# Editing a minibinder against RNA polymerase subunit sigma-70

The target is RNA polymerase subunit sigma-70 from Pirellulaceae, possibly a single domain of it.

Target sequence: MNASSKHDRRSLFHSICDENRLRLSRIARFYGRSDADDLLQDILLQLWCSLPKFQHQCSTGTWCFRVAINTAITWQRARRTKVTTINIEMPATLATNTASDTHQQQMLERFLDSLPEIDRATLIMHLENFSHAEIAETMGVGQGAIRTRLCRIRKRLKQWEQD

Starting binder sequence: MKESTKEILKALEKLIKEIENMSGKEAKEAAIKLIKDLMEKYGPGFKQAYEWALKELESKDEKEEVKEVLEDLTALLFYKEQLKEN

A model of the two together, with the target as the first chain:
Amino acid sequence: MNASSKHDRRSLFHSICDENRLRLSRIARFYGRSDADDLLQDILLQLWCSLPKFQHQCSTGTWCFRVAINTAITWQRARRTKVTTINIEMPATLATNTASDTHQQQMLERFLDSLPEIDRATLIMHLENFSHAEIAETMGVGQGAIRTRLCRIRKRLKQWEQD
Amino acid sequence: MKESTKEILKALEKLIKEIENMSGKEAKEAAIKLIKDLMEKYGPGFKQAYEWALKELESKDEKEEVKEVLEDLTALLFYKEQLKEN
């Protein structure tokens, strides 16, 4: 690999990461929690290593998100084998919560935590405005399965909010 | 950008320039030492990137290859820091 080719790769990597920075940060926070910084590092490494293999059969945004979400799922599975007992988390609701938007964000995060990992990834992609076709491609299932899954998730959220 | 991150990036860039005057063996030894010194001095904030770079260096014997690993490490640290500052 010559220096000119490597410079183009770094420039492209920068452009992709900058265009997707909010999505990458959100994935890292949602999946990583207190370890979000470590997960973000893993995501960036995977994006860098995977960039030469990107065949441009979808947008860079779709590709970037797919690499990031798969990295996050794999990372979370590895951490799940280390968790031995349920811990009482320090409540995010300690008297620092003073805004309705902050409360709603915390509720969404807790709901996302309640979902199986496939449902969580599906909902996150939906909230990031990916089409059902893009979600189906990422998950390796049919579009009808995505529509049905999102319907069930919405019903669960509605019931969860009423509780 | 954090001041510690600026110091780390400056150190990496300095070695990248110095590699032009080294053999491949000298460059590899210097890169490994610098990465380990940065981990010790500034802590584990970029631990995963450092470990990736150290692993990449295991199979590199030419100074151009060592330079590329350091340039990649520099880019990864820079973008991680930029993403955190949004």

All structures and outcomes here are computed rather than measured, so real binding may differ.

## Design 1: G45M

Each design is made from, and compared with, the best so far, called the template. In the starting binder, G45 lies in a loop and only grazes target Q41. With methionine there, the prediction is essentially unchanged, and the template stays.

M45 finds no lasting partner, while binder A49 loses its contact with target Q41 and binder L76 loses target L44 and L45. The added bulk appears to offer nothing the target can use.

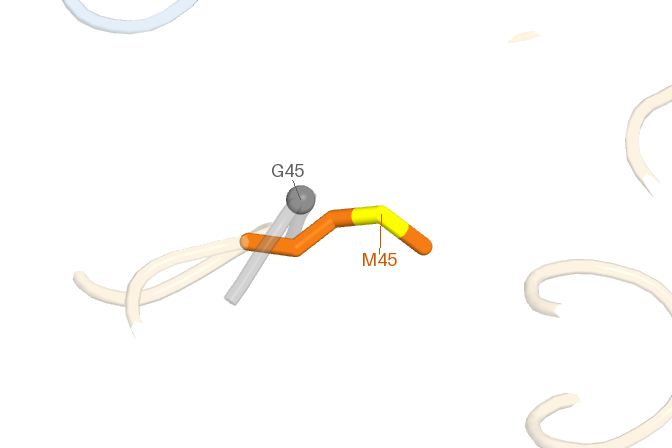
Close-up of G45M, with the old side chain gray and the new one orange; target residues, blue in these views, are too distant to be drawn here. Each close-up shows one of several predicted models, with close polar atoms joined by dashes; the description keeps to bonds found in a majority of the models.

## Design 2: N86A

N86, the binder's last residue, brushes target R21 and L22. The alanine version comes out level in the prediction and is not adopted.

A86 rests against target R21. The asparagine's amide had no steady hydrogen bond to the target, which may be why it is dispensable.

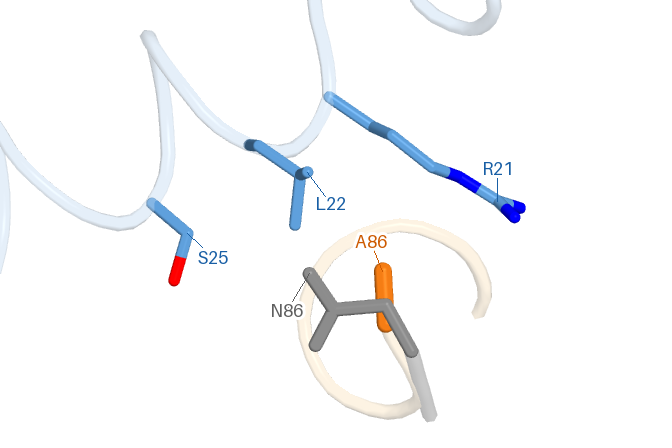
N86A beside target R21, L22 and S25.

## Design 3: K84Y

In binder helix 4, K84 lies against target D37 and forms a salt bridge with it. Tyrosine brings neither a predicted gain nor a loss, so lysine remains.

Y84 still leans on D37 and now hydrogen-bonds to it. A neutral donor can apparently stand in for the positive charge here.

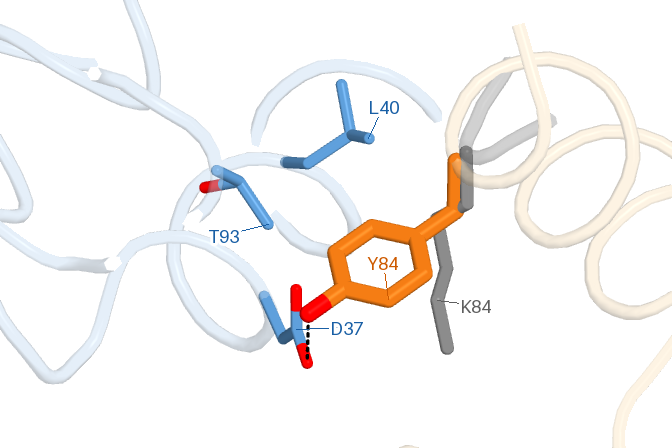
K84Y with target D37, L40 and T93.

## Design 4: K47G

K47, in binder helix 3, has no lasting contact with the target. On replacing it with glycine, the modelled interface improves, and this design becomes the template.

G47 makes no steady contact either. Binder Q48 loses its hydrogen bond to the backbone of target D38, and binder E81 approaches the like-charged target D37. These contacts do not explain the gain, though glycine may let the start of the helix settle differently.

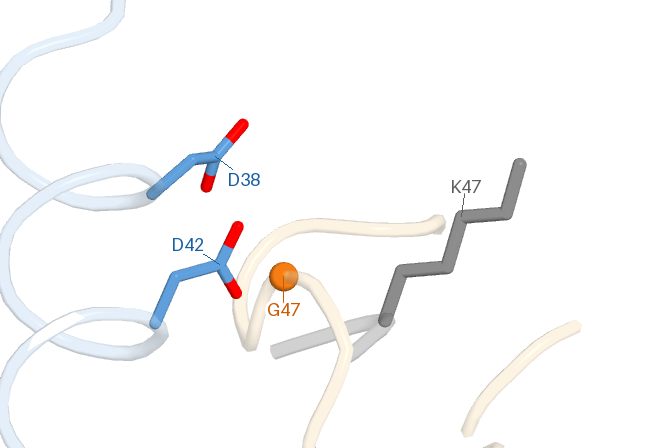
K47G near target D38 and D42, with the old binder laid onto the new pose.

## Design 5: K2R+K84Q

K2, near the binder's N-terminus, only skims target D37, while binder K84 is salt-bridged to it. The pair of edits comes out behind in the prediction and is dropped.

R2 stays marginal. Q84 hydrogen-bonds to D37 and touches target L40, and binder Q48 slips off target D42. Since tyrosine also gave up the salt bridge without penalty, lost charge alone is an incomplete explanation, and neither edit can be singled out.

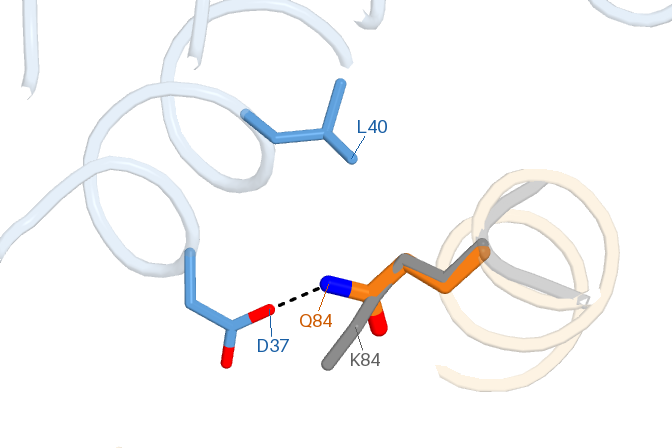
K84Q with target D37 and L40.

## Design 6: Q48K+L83I

Binder Q48, in helix 3, sits against target D42. Binder L83, in helix 4, touches target C17, R21 and L44, with a backbone hydrogen bond to R21. The result is a large predicted gain, and both edits enter the template.

K48 makes a backbone hydrogen bond with D42, and the backbone of binder G45, F46 and G47 now bonds to target D38. I83 nestles against target R21, S25, L40 and L44, although binder K80 loses its salt bridge to target D37. Lysine plausibly suits the acidic patch, and branched isoleucine may fit its site better, but their shares cannot be separated.

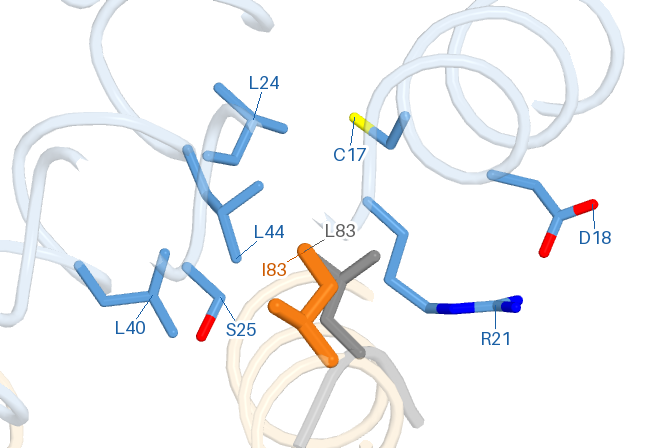
L83I among target C17, R21, S25, L40 and L44.

## Design 7: A49L+E68N+E71R+N86A

Binder A49, in helix 3, touches target Q41. In helix 4, E68 is at the fringe of target K6 and R10, and E71 forms a salt bridge with R10. The terminal N86 now rests on target R21. With these edits the modelled interaction gets stronger, and all are carried forward.

L49 reaches target L45 as well as Q41, to which it makes a backbone hydrogen bond. The backbone bonds of binder G45 and G47 move from target D38 to Q41, and binder K48 settles against D38. N68 touches K6 and hydrogen-bonds to R10, while A86 stays on R21. R71 lies against R10 despite their like charges. Leucine's extra hydrophobic contact is a plausible contributor, but the gain belongs to the set.

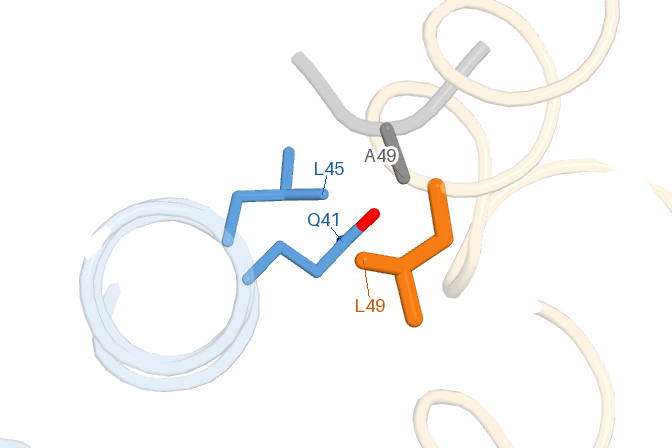
A49L with target Q41 and L45.

## Design 8: G47D+L49D+D72I+Q82H

In binder helix 3, G47 and L49 make backbone hydrogen bonds to target Q41, and L49 also covers target L45. In helix 4, D72 forms salt bridges with target K6 and R10 and touches target W48, while Q82 hardly reaches target R21. The modelled interface deteriorates sharply, and the template is kept.

No reliable pose emerges, so new contacts cannot be read. Possible causes are acids placed near the target's acidic patch, a charge against L45, and the removal of D72's salt bridges.

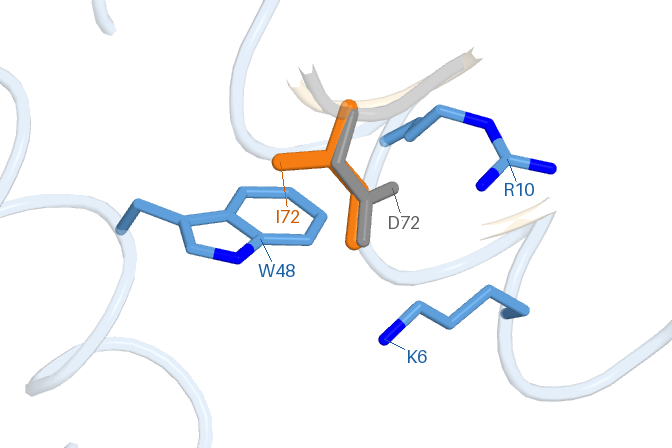
D72I near target K6, R10 and W48, with the variant laid onto the earlier design's pose.

## Design 9: F46H+N68D+D72N+L76I

The binder's loop residue F46 grazes target Q41. In helix 4, N68 and D72 engage target K6 and R10, and L76 sits on target F13, L44 and L45. This combination gives a predicted loss and is set aside.

H46 hydrogen-bonds to Q41, but binder G45 and G47 lose their backbone bonds to it, and binder K48 leaves target D38. D68 takes over the salt bridges to K6 and R10, while N72 keeps a hydrogen bond to R10. I76 trades L44 for target W48. The new polar contacts may not make up for the loosening around helix 3.

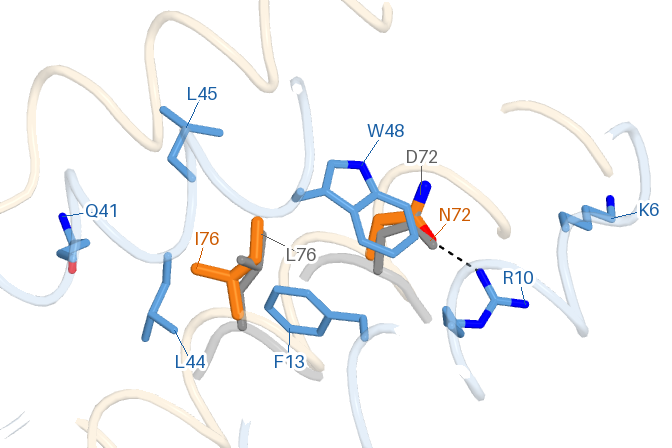
L76I and D72N with target K6, R10, F13, L44, L45 and W48.

## Design 10: N68E

Binder N68 touches target K6 and hydrogen-bonds to target R10. Restoring the original glutamate leaves the modelled interaction about as strong, so asparagine stays.

E68 forms a salt bridge with R10 but loses K6. Either polar side chain seems to serve, which suggests that E68N contributed little to design 7.

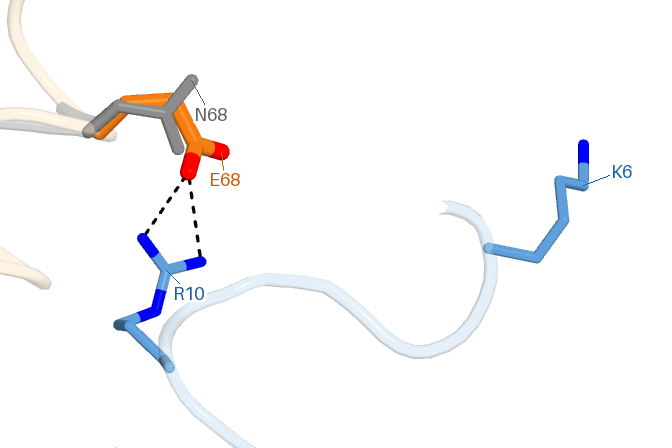
N68E with target K6 and R10.

## Design 11: K48R+N68T+L76Y+Q82K

In the template, binder K48 forms salt bridges with target D38 and D42 and also contacts target Q41. Binder N68 meets target K6 and R10, L76 sits on target F13, L44 and L45, and Q82 is just within reach of target R21. The design falls far behind in the prediction and is discarded.

The model cannot place it with confidence. Tyrosine may be too large and polar for leucine's hydrophobic site, and arginine may fit the acidic patch differently, but neither is tested alone.

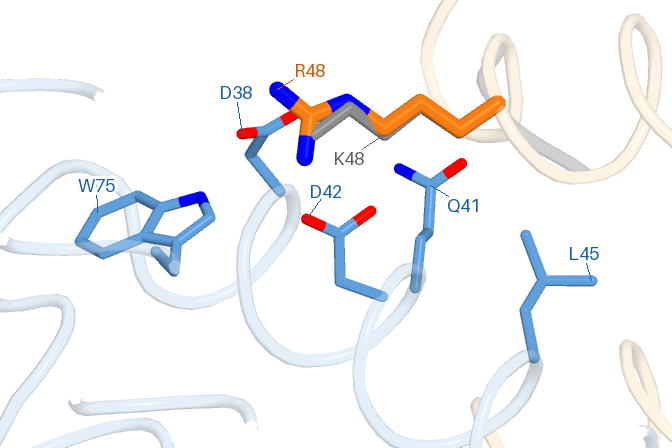
K48R near target D38, Q41 and D42, with the variant laid onto the earlier design's pose.

## Design 12: G47Y+Y79P+K80D+A86Q

Binder G47 bonds to target Q41 through its backbone. In helix 4, Y79 spans target F13, H14, C17 and D18, hydrogen-bonding to H14 and D18. Binder K80 lies along target L40, Q41 and L44, again salt-bridged to D37, and A86 touches target R21. The modelled interaction gets weaker, so the template stands.

The binder shifts on the target. Y47 adds a hydrogen bond to target D38, P79 keeps F13 and C17 but loses D18, and D80 pairs with R21 instead of D37. Q86 has no lasting contact, and binder I83 comes off target R21 and L24. Proline may distort the helix, while the reversed charge may push it away from D37.

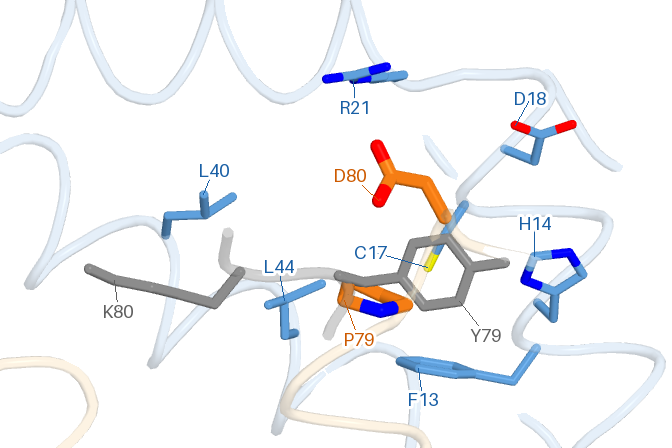
Y79P and K80D with target F13, H14, C17, D18 and R21.

## Design 13: Y79Q

Binder Y79 lies across target F13, H14, C17 and D18. Glutamine makes no appreciable difference to the prediction, and tyrosine is retained.

Q79 still touches F13, H14 and C17 and hydrogen-bonds to H14 and D18. Reach and hydrogen bonding seem to matter more here than an aromatic ring.

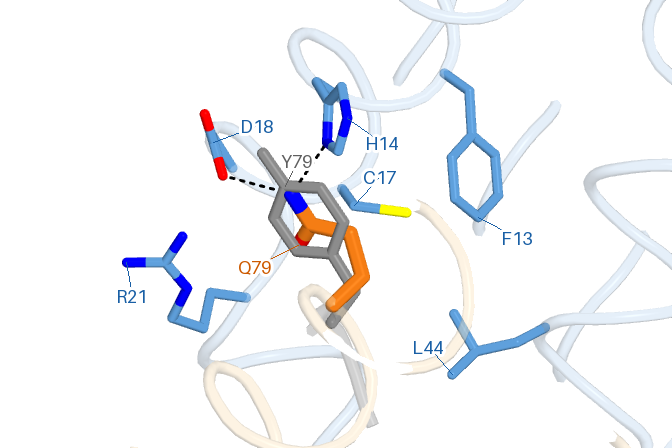
Y79Q with target F13, H14, C17 and D18.

## Design 14: F46Y+L76I

Binder F46 makes only glancing contact with target Q41, and binder L76 rests on target F13, L44 and L45. A predicted loss follows, leaving the template in place.

Y46 remains peripheral, and I76 again exchanges L44 for target W48. Binder G47 loses its bond to Q41, and binder K48 its salt bridge to target D38. The echo of design 9 suggests that isoleucine's branching fits poorly, but both designs also change position 46, which could be responsible.

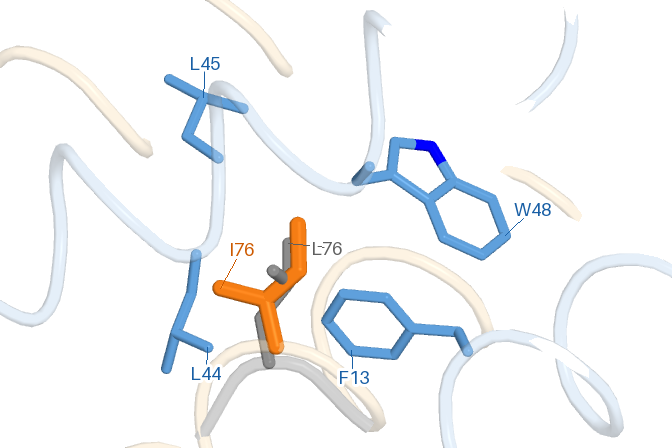
L76I with target F13, L44, L45 and W48.

## Design 15: R71H+D72E+I83P+K84M

These edits all fall in binder helix 4. R71 lies against target R10, and D72 forms salt bridges with target K6 and R10. I83 contacts target R21, L24, S25 and L40, and K84 pairs with target D37. The predicted loss is large, and none of the edits is kept.

There is no dependable pose to inspect. Proline could disrupt the helix end and methionine cannot replace lysine's polar bond, though the edits at 71 and 72 may also contribute.

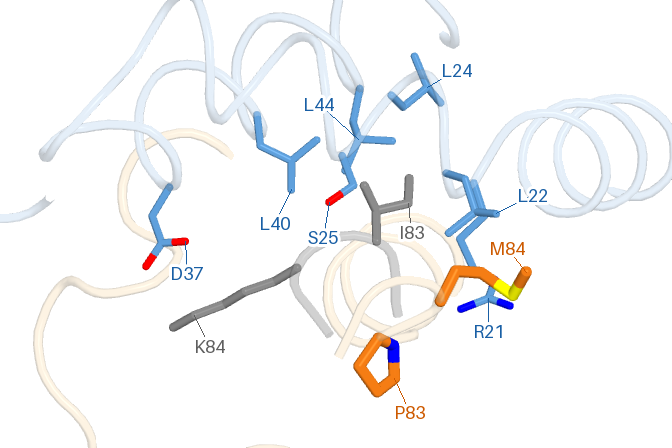
I83P and K84M near target R21, L24, S25, D37 and L40, with the variant laid onto the earlier design's pose.

## The final design

Design 7 is the best overall, carrying K47G+Q48K+A49L+E68N+E71R+L83I+N86A. It comes out far ahead of the start in the prediction, with a confidently modelled interface.

Final binder sequence: MKESTKEILKALEKLIKEIENMSGKEAKEAAIKLIKDLMEKYGPGFGKLYEWALKELESKDEKEEVKNVLRDLTALLFYKEQIKEA

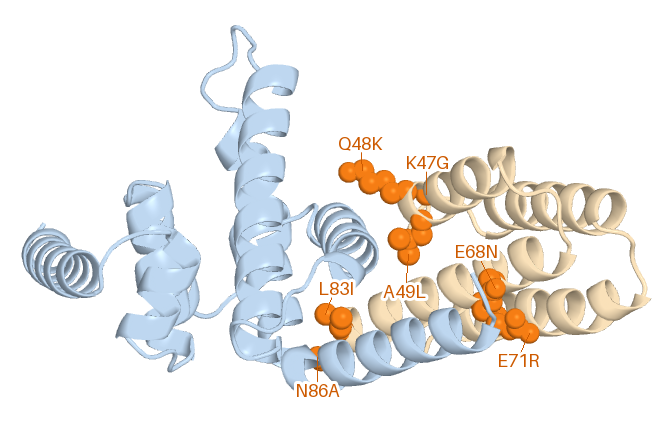
The final complex, with the target pale blue, the binder pale orange and side chains that differ from the start as orange spheres.

## What this target wants from a binder

The predictions favor hydrophobic side chains over the target's F13, L44, L45 and W48, supplied by binder L49, W52, A75 and L76. Binder I83 extends this cover to target L24 and L40. Leucine is the best-supported choice at 76, although its replacements were only tried alongside other edits.

Around that core, the favored design matches charges. Binder K48 meets target D38 and D42, binder K80 and K84 meet target D37, and binder D72 meets target K6 and R10. Glycine is favored over lysine at binder position 47, in a stretch whose backbone bonds to target Q41.

Some binder positions accept different hydrogen-bonding side chains: asparagine or glutamate at 68, tyrosine or glutamine at 79 and, in the starting design, lysine or tyrosine at 84. Methionine at 45 brings no predicted benefit.

The predictions argue against prolines in helix 4, acids at binder positions 47, 49 and 80, and replacing D72 or L76. Each warning comes from combined edits, so it marks a risk rather than an established cause.